Side-chain swaps in an antibody Fv against a phage protein

The target was a phage protein from Companilactobacillus: MDMKQVLNIKMVSDSEFKVDVGSDVKERELEFGITDVMYHLVIKYMEYKDMKMTDSNFDKTANEYCSALNNQLHIMHDIKADKGSN

The starting Fv, with heavy (HC) and light (LC) chains each numbered sequentially, was: VH: EVQLVESGPALVKPTQTLTLTCSFSGFSLSTDGVGVSWIRQPPGKALEWLALILYFFGGDYITYSSSLKTRLTISKDTSKSQVVLTMTNMDPVDTATYYCARVDPEDPLTLFDLDLWGRGTLVTVSS VL: QPVLTQPPSASGTPGQRVTISCSGSSSSIENLPISWYQQVPGTAPKLLIYGSLFRPSGVPDRFSGSKSATSASLAISGLQSEDEADYYCAALVGSDPRYLVFGGGTKLTVL

Here is the predicted structure of the unmutated complex.
Amino acid sequence: MDMKQVLNIKMVSDSEFKVDVGSDVKERELEFGITDVMYHLVIKYMEYKDMKMTDSNFDKTANEYCSALNNQLHIMHDIKADKGSN
Amino acid sequence: EVQLVESGPALVKPTQTLTLTCSFSGFSLSTDGVGVSWIRQPPGKALEWLALILYFFGGDYITYSSSLKTRLTISKDTSKSQVVLTMTNMDPVDTATYYCARVDPEDPLTLFDLDLWGRGTLVTVSS
Amino acid sequence: QPVLTQPPSASGTPGQRVTISCSGSSSSIENLPISWYQQVPGTAPKLLIYGSLFRPSGVPDRFSGSKSATSASLAISGLQSEDEADYYCAALVGSDPRYLVFGGGTKLTVL
């Protein structure tokens, strides 16, 4: 089976990333790839925190993970939109 | 060793402007997710969050207590490893111990957690 | 402005399990990460729990956090006399800008 590169992320500086989306990558392929990464981040976080792999623990951890990401996205947006003055 | 130390006047008269300095070492305010916050605690009373300056995604994020925002200004001097808080129009009800505290997430999902606190400095507002 | 409500006091005897609650006054806290702070009298606060569930390095595993749709809880198992302190929950609230709020605090007495 041939592998298809969907997404490549490289850090260029502390605040700058270079993102390459593979050629002929469809929008749904990108979305599912990102979802798969997010799922594995939650599992890795549970392992890092030495949690039992139960449905209840996954639900709680995934909810906290998503809540934290939502805060980060809003803060990123405020900074990039330059809404507040320094 | 990571440290934060608050400094400023112990006594302020009503209507004066309070200036507090947080001097820190062992970390940088040019690291993503790292910040300094100010919190106060009137004697025998609850903690009250005042302000935060945070470096995130190439910019500074500054936010204030919703009830006190018109009286507060937070700023940083990265060359001196200092964060400064000013609070205008002081009143006896502002008598409190003032703390500065570090925000330094252990991972990218933990923002605004105050992981290290200074010892605090008591500011008394009296005639 | 959102308010985090805690009982003003709690008590237990050594060896017991004690819980301290934290609830939102007018909105669900399900989507708000909750942190908990311990303040021993005469000292600065110390972070005990972040992300509603997780302990920083150095915090004993007898401290644990949990959250439901309307309430967060700090549990202390194997209660010890040195656990006598004030406990505060905190959350990041608001929209643009976001800001931190503390609960009113709970004084834990070890009998």

All structures and binding changes described here were predicted by computer, not measured.

The first swap, HC F56L in CDR-H2, was predicted to be neutral for binding. The phenylalanine had lain against target helix residues Q72, I75, M76 and I79, whereas leucine only grazed I75 and I79. Neighboring HC F57 took over much of that surface, which may have compensated. The starting Fv remained the parent sequence, which only an improved variant could replace.

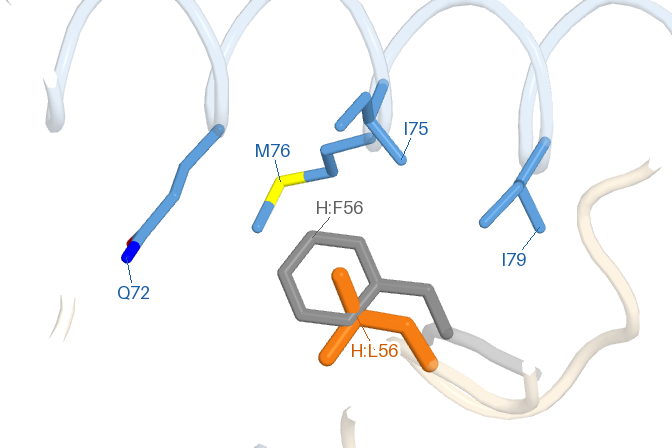
HC F56L near target Q72, I75, M76 and I79, with the old side chain gray, the new one orange and target residues blue. Here and below, any dashes link polar atoms that lie close in one sampled model; the text follows the consensus of the predictions, so the two can differ.

The HC D32S variant, in CDR-H1, looked like neither a better nor a worse binder in the model. Aspartate had only brushed target loop residues D14 and S15, and serine only brushed D14, so there was apparently little to lose.

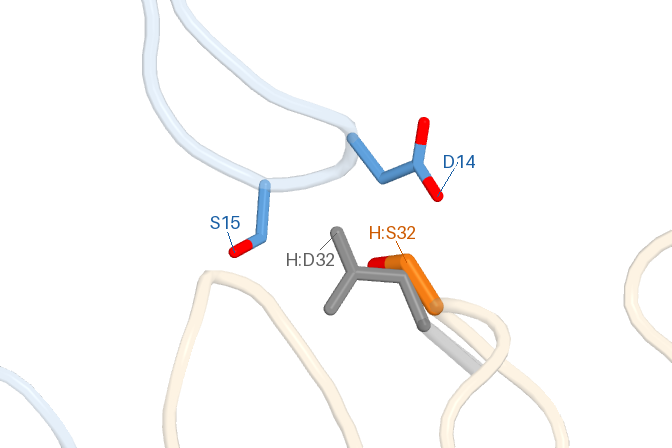
HC D32S near target D14 and S15.

The LC D96Y and R98Y variant, in CDR-L3, was expected to bind less avidly than the parent sequence. LC R98 had hydrogen-bonded to target N71 and H74, while LC D96 had formed a salt bridge with target K83, close to the like-charged D78. The variant could not be placed reliably, perhaps because tyrosines could not replace those polar links.

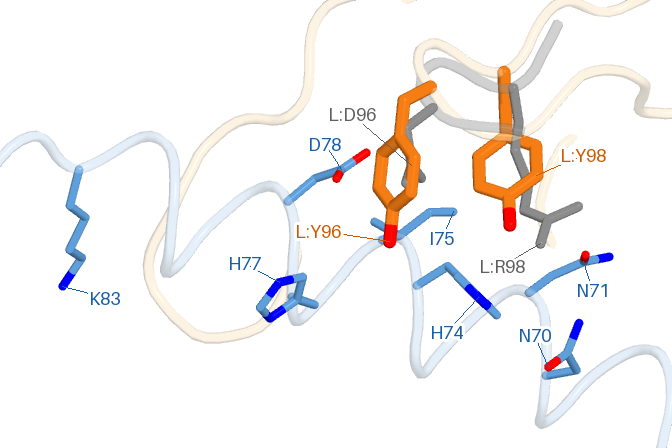
LC D96Y and R98Y near target N71, H74, D78 and K83.

Against the parent sequence, HC L111S in CDR-H3 was computed to be worse. Leucine had rested on target Q72, and serine gave no dependable binding geometry. A small polar side chain probably covered too little of the helix.

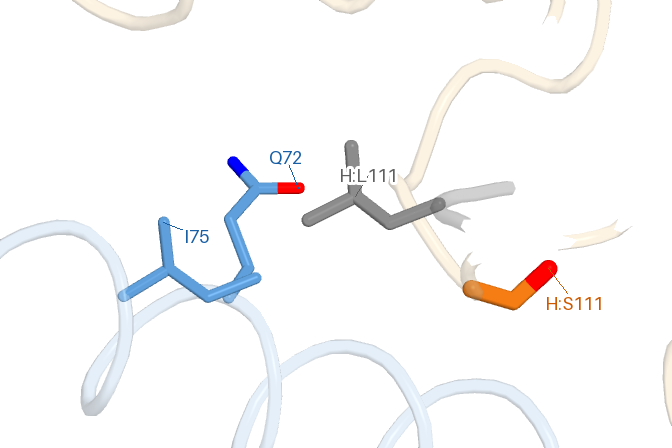
HC L111S near target Q72 and I75.

Comparing HC T110R plus LC D96N with the parent sequence gave a predicted tie. HC position 110 made no lasting contact with either side chain. LC N96 stayed against target D78 without the charge repulsion but gave up the salt bridge to K83, and these changes may have cancelled.

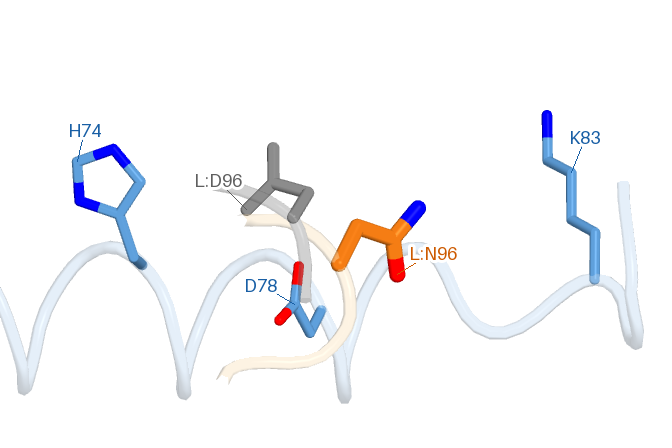
LC D96N near target H74, D78 and K83.

Together, HC G58S and L111G were predicted to be unfavorable for binding. HC G58 had only skimmed target S15, while glycine at 111 removed the side chain that met target Q72. No reliable complex emerged. The earlier serine result pointed to the missing leucine, although HC G58S was never tested alone.

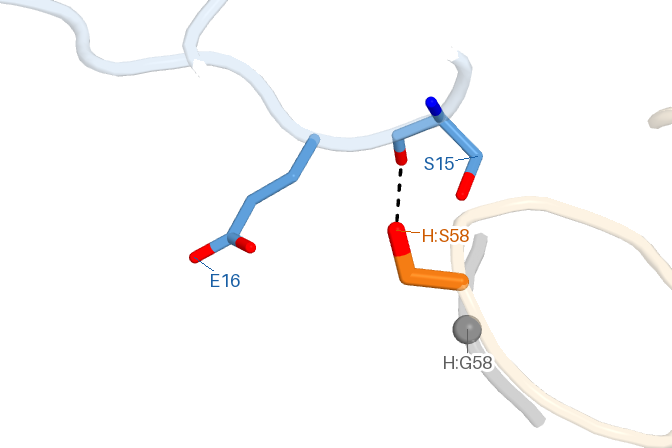
HC G58S near target S15 and E16.

The variant combining HC F56N and E106V with LC G51Y and L53V looked like a far worse binder in the model, with no trustworthy placement. It removed the ring lying on target I75 and M76, shortened the leucine against K60 and E64, added bulk beside E64 and removed an acid near K49. Any of these could have contributed.

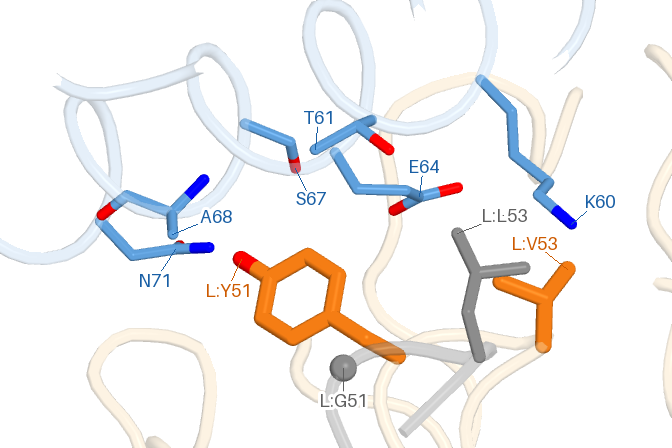
LC G51Y and L53V near target K60, T61, E64 and S67.

The HC L109H variant, in CDR-H3, was expected to bind more avidly and became the parent sequence. Leucine's nonpolar contacts with target Y65 and L69 gave way to a backbone hydrogen bond to Q72. Elsewhere, HC Y55 settled against target S15 and HC F57 against F17, while HC D107 released target Y45. The gain may have come from this wider rearrangement more than from histidine itself.

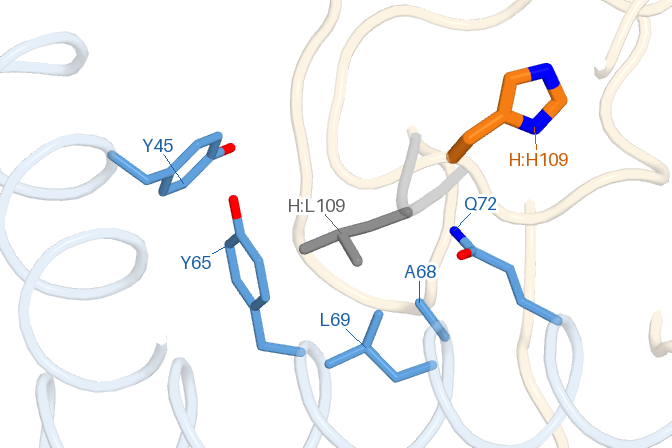
HC L109H near target Y65, L69 and Q72.

Against this new parent sequence, HC Y55R, G59R and D60E with LC D96S were computed to be worse. HC Y55 had hydrogen-bonded to target S15 and lain against it, but arginine hardly reached that loop. HC R59 met target I79, HC E60 grazed N86, and LC S96 hydrogen-bonded to D78. The Fv also shifted on the target, obscuring the part each swap played.

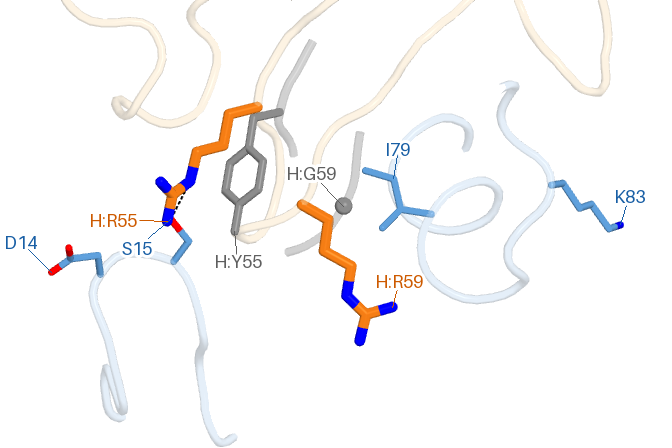
HC G59R and Y55R near target D14, S15, I79 and K83.

With LC E30R and L53F, the predicted advantage went to the parent sequence. LC R30, in CDR-L1, just reached target E64, and LC F53, in CDR-L2, covered K60 and E64 as leucine had. HC H109 and T110 lost backbone hydrogen bonds to target Q72 and N71, suggesting an indirect cost in CDR-H3.

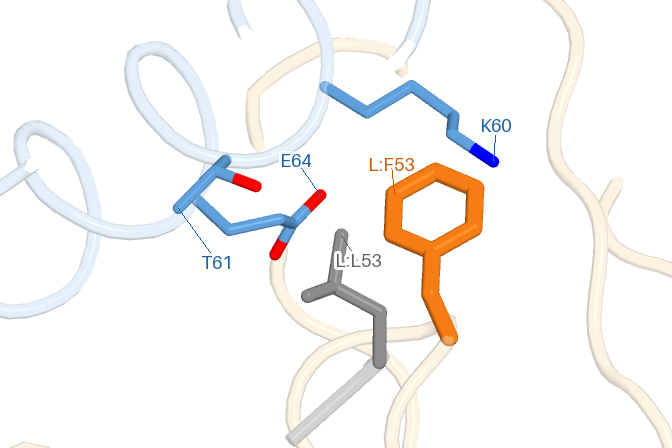
LC L53F near target K60, T61 and E64.

The predicted effect of HC Y55F with F56L was strongly unfavorable, and the complex could not be modelled with confidence. The first swap removed the hydroxyl that probably bonded to target S15, and the second removed the ring against Q72, I75 and M76. HC F56L alone had been tolerated, which cast suspicion on the hydroxyl or the combined loss, though that test used a different parent sequence.

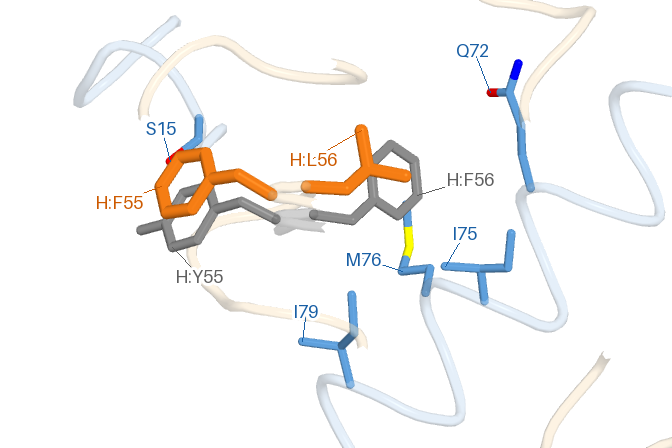
HC Y55F and F56L near target S15, Q72, I75 and M76.

The HC T110H and LC F54H variant looked like a much worse binder in the model, again without a credible placement. HC T110 had made a backbone hydrogen bond to target N71, and LC F54 had nestled against Y45, E64 and Y65. The more polar histidine may have suited that aromatic patch poorly, but neither swap was isolated.

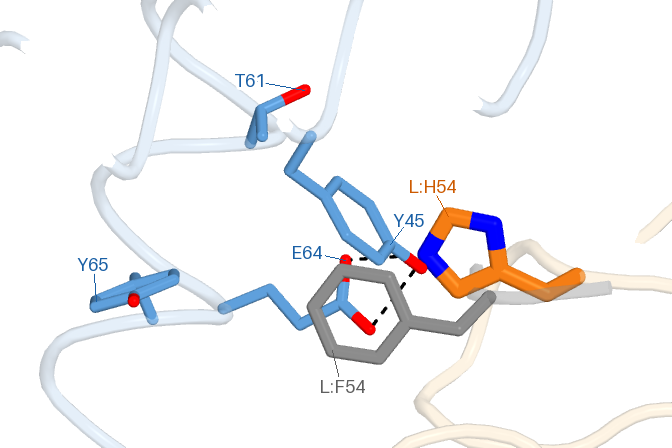
LC F54H near target Y45, T61, E64 and Y65.

LC L53F alone was expected to bind about as well as the parent sequence, and was not kept. The ring occupied the same surface on target K60 and E64 as leucine, so its extra size apparently added little.

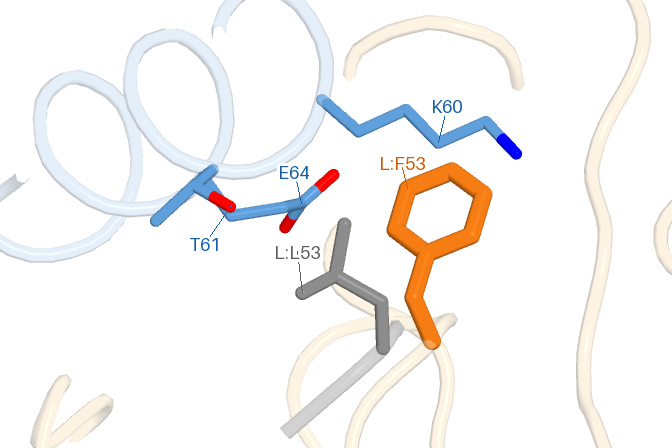
LC L53F beside target K60, T61 and E64.

Against the parent sequence, HC P105E and H109L with LC E30R and L53F were computed to be better, and all four were carried forward. The Fv shifted, and the restored HC L109 now lay against target Y45, E64 and Y65. LC R30 made a backbone hydrogen bond to target N63, while LC F53 stayed on K60 and E64. Since the LC pair alone had been unfavorable, its effect seemed to depend on the HC swaps. HC E105 made no stable contact, leaving its role unexplained.

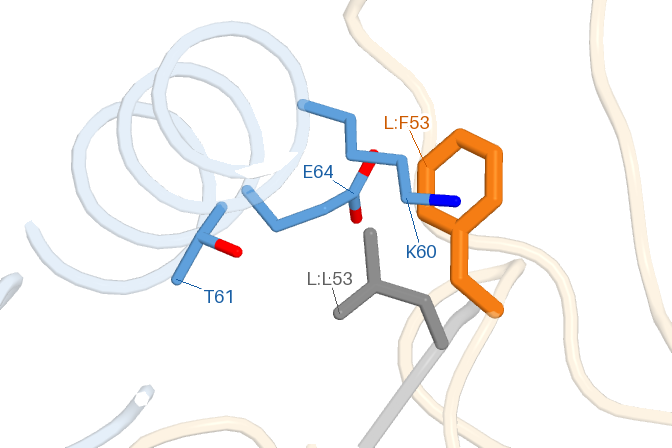
LC L53F with target K60, T61 and E64.

With HC D32N and LC G94N, the predicted advantage went to the variant, which became the parent sequence. Where aspartate had only grazed target S15, HC N32 fitted against D14 and S15 and made hydrogen bonds with D14, including to its backbone. A neutral amide can donate such bonds and approach an acid without repulsion. LC N94 merely brushed target N70 and N71, so HC N32 seemed the likelier contributor.

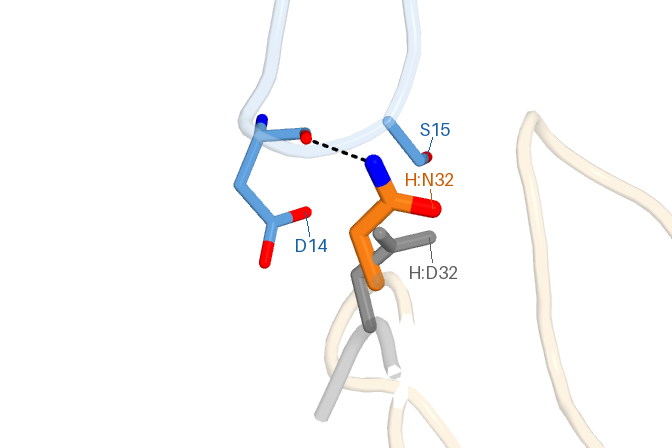
HC D32N near target D14 and S15.

HC N32D with LC F53I was predicted to be unfavorable for binding. The returning aspartate lost the bonds to target D14, while isoleucine kept contact with target K60 but not E64. This fitted a preference for the amide at HC position 32, without separating the two swaps.

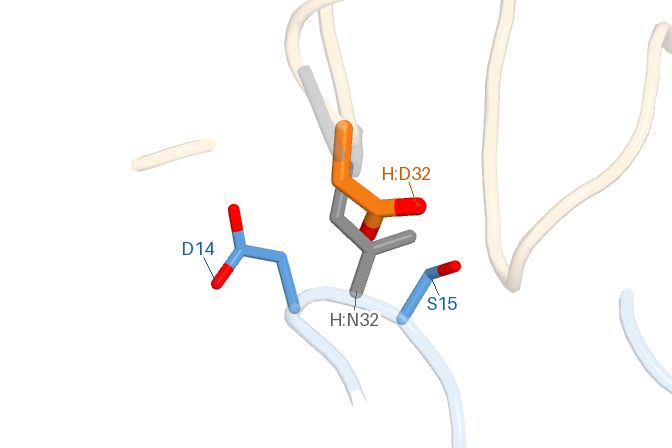
HC N32D near target D14 and S15.

The variant carrying HC F56V, F57L and P108Y with LC F54W looked like a far worse binder in the model. HC Y108 and LC W54 kept their predecessors' partners. The smaller CDR-H2 side chains, however, lost target F17, Q72 and I75 while picking up I79, and HC N32 lost contacts with D14 and S15. Removing both CDR-H2 rings was a plausible but unproven cause.

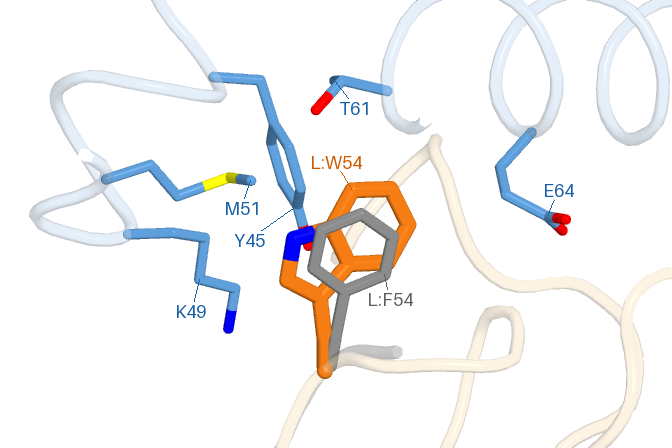
LC F54W near target Y45, K49, M51, T61 and E64.

The HC T31H variant was expected to bind much as the parent sequence did, and was not kept. Both side chains only skirted target D14, consistent with a position at the rim of the interface.

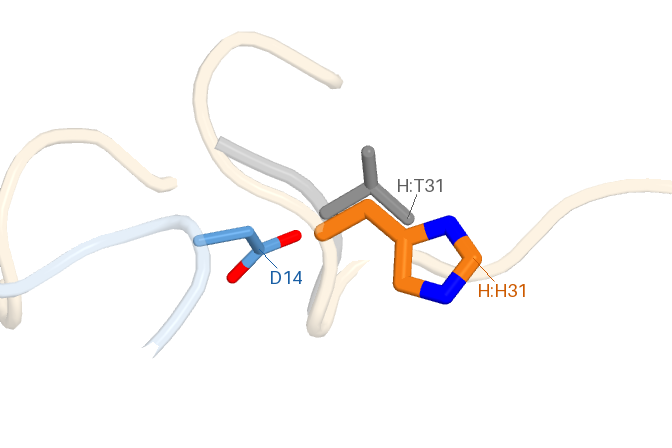
HC T31H near target D14.

The best design overall carried HC D32N and P105E with LC E30R, L53F and G94N. It was predicted to bind far better than the starting Fv, with moderate confidence in the modelled interface.

Its sequence was: VH: EVQLVESGPALVKPTQTLTLTCSFSGFSLSTNGVGVSWIRQPPGKALEWLALILYFFGGDYITYSSSLKTRLTISKDTSKSQVVLTMTNMDPVDTATYYCARVDEEDPLTLFDLDLWGRGTLVTVSS VL: QPVLTQPPSASGTPGQRVTISCSGSSSSIRNLPISWYQQVPGTAPKLLIYGSFFRPSGVPDRFSGSKSATSASLAISGLQSEDEADYYCAALVNSDPRYLVFGGGTKLTVL

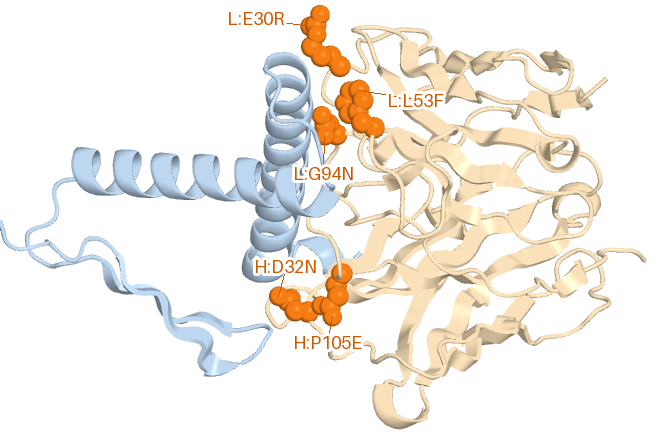
The final complex, with the target pale blue, the Fv pale orange and side chains that differ from the start as orange spheres.

For this target, the predictions favored large nonpolar side chains along its helices. Aromatic HC F56, F57, Y61 and F112 together covered target Q72, I75, M76 and I79. HC P108, HC L109 and LC F54 covered the patch around target Y45 and Y65, although histidine also served at HC position 109. Leucine suited HC position 111 against target Q72, and either leucine or phenylalanine suited LC position 53 against K60 and E64.

Around that surface, the predictions favored matched polar partners: a neutral amide at HC position 32 for target D14, tyrosine at HC position 55 for S15, and arginine at LC position 98 for N71 and H74. LC Y50 bonded to target Y45 and K49, and LC S52 and K67 to E64, though none of these three was varied. The predictions argued against shrinking HC L111 and, less directly because the swaps came in groups, against removing several CDR-H2 aromatic contacts at once, placing histidine at LC position 54, or replacing the CDR-L3 charges with tyrosines.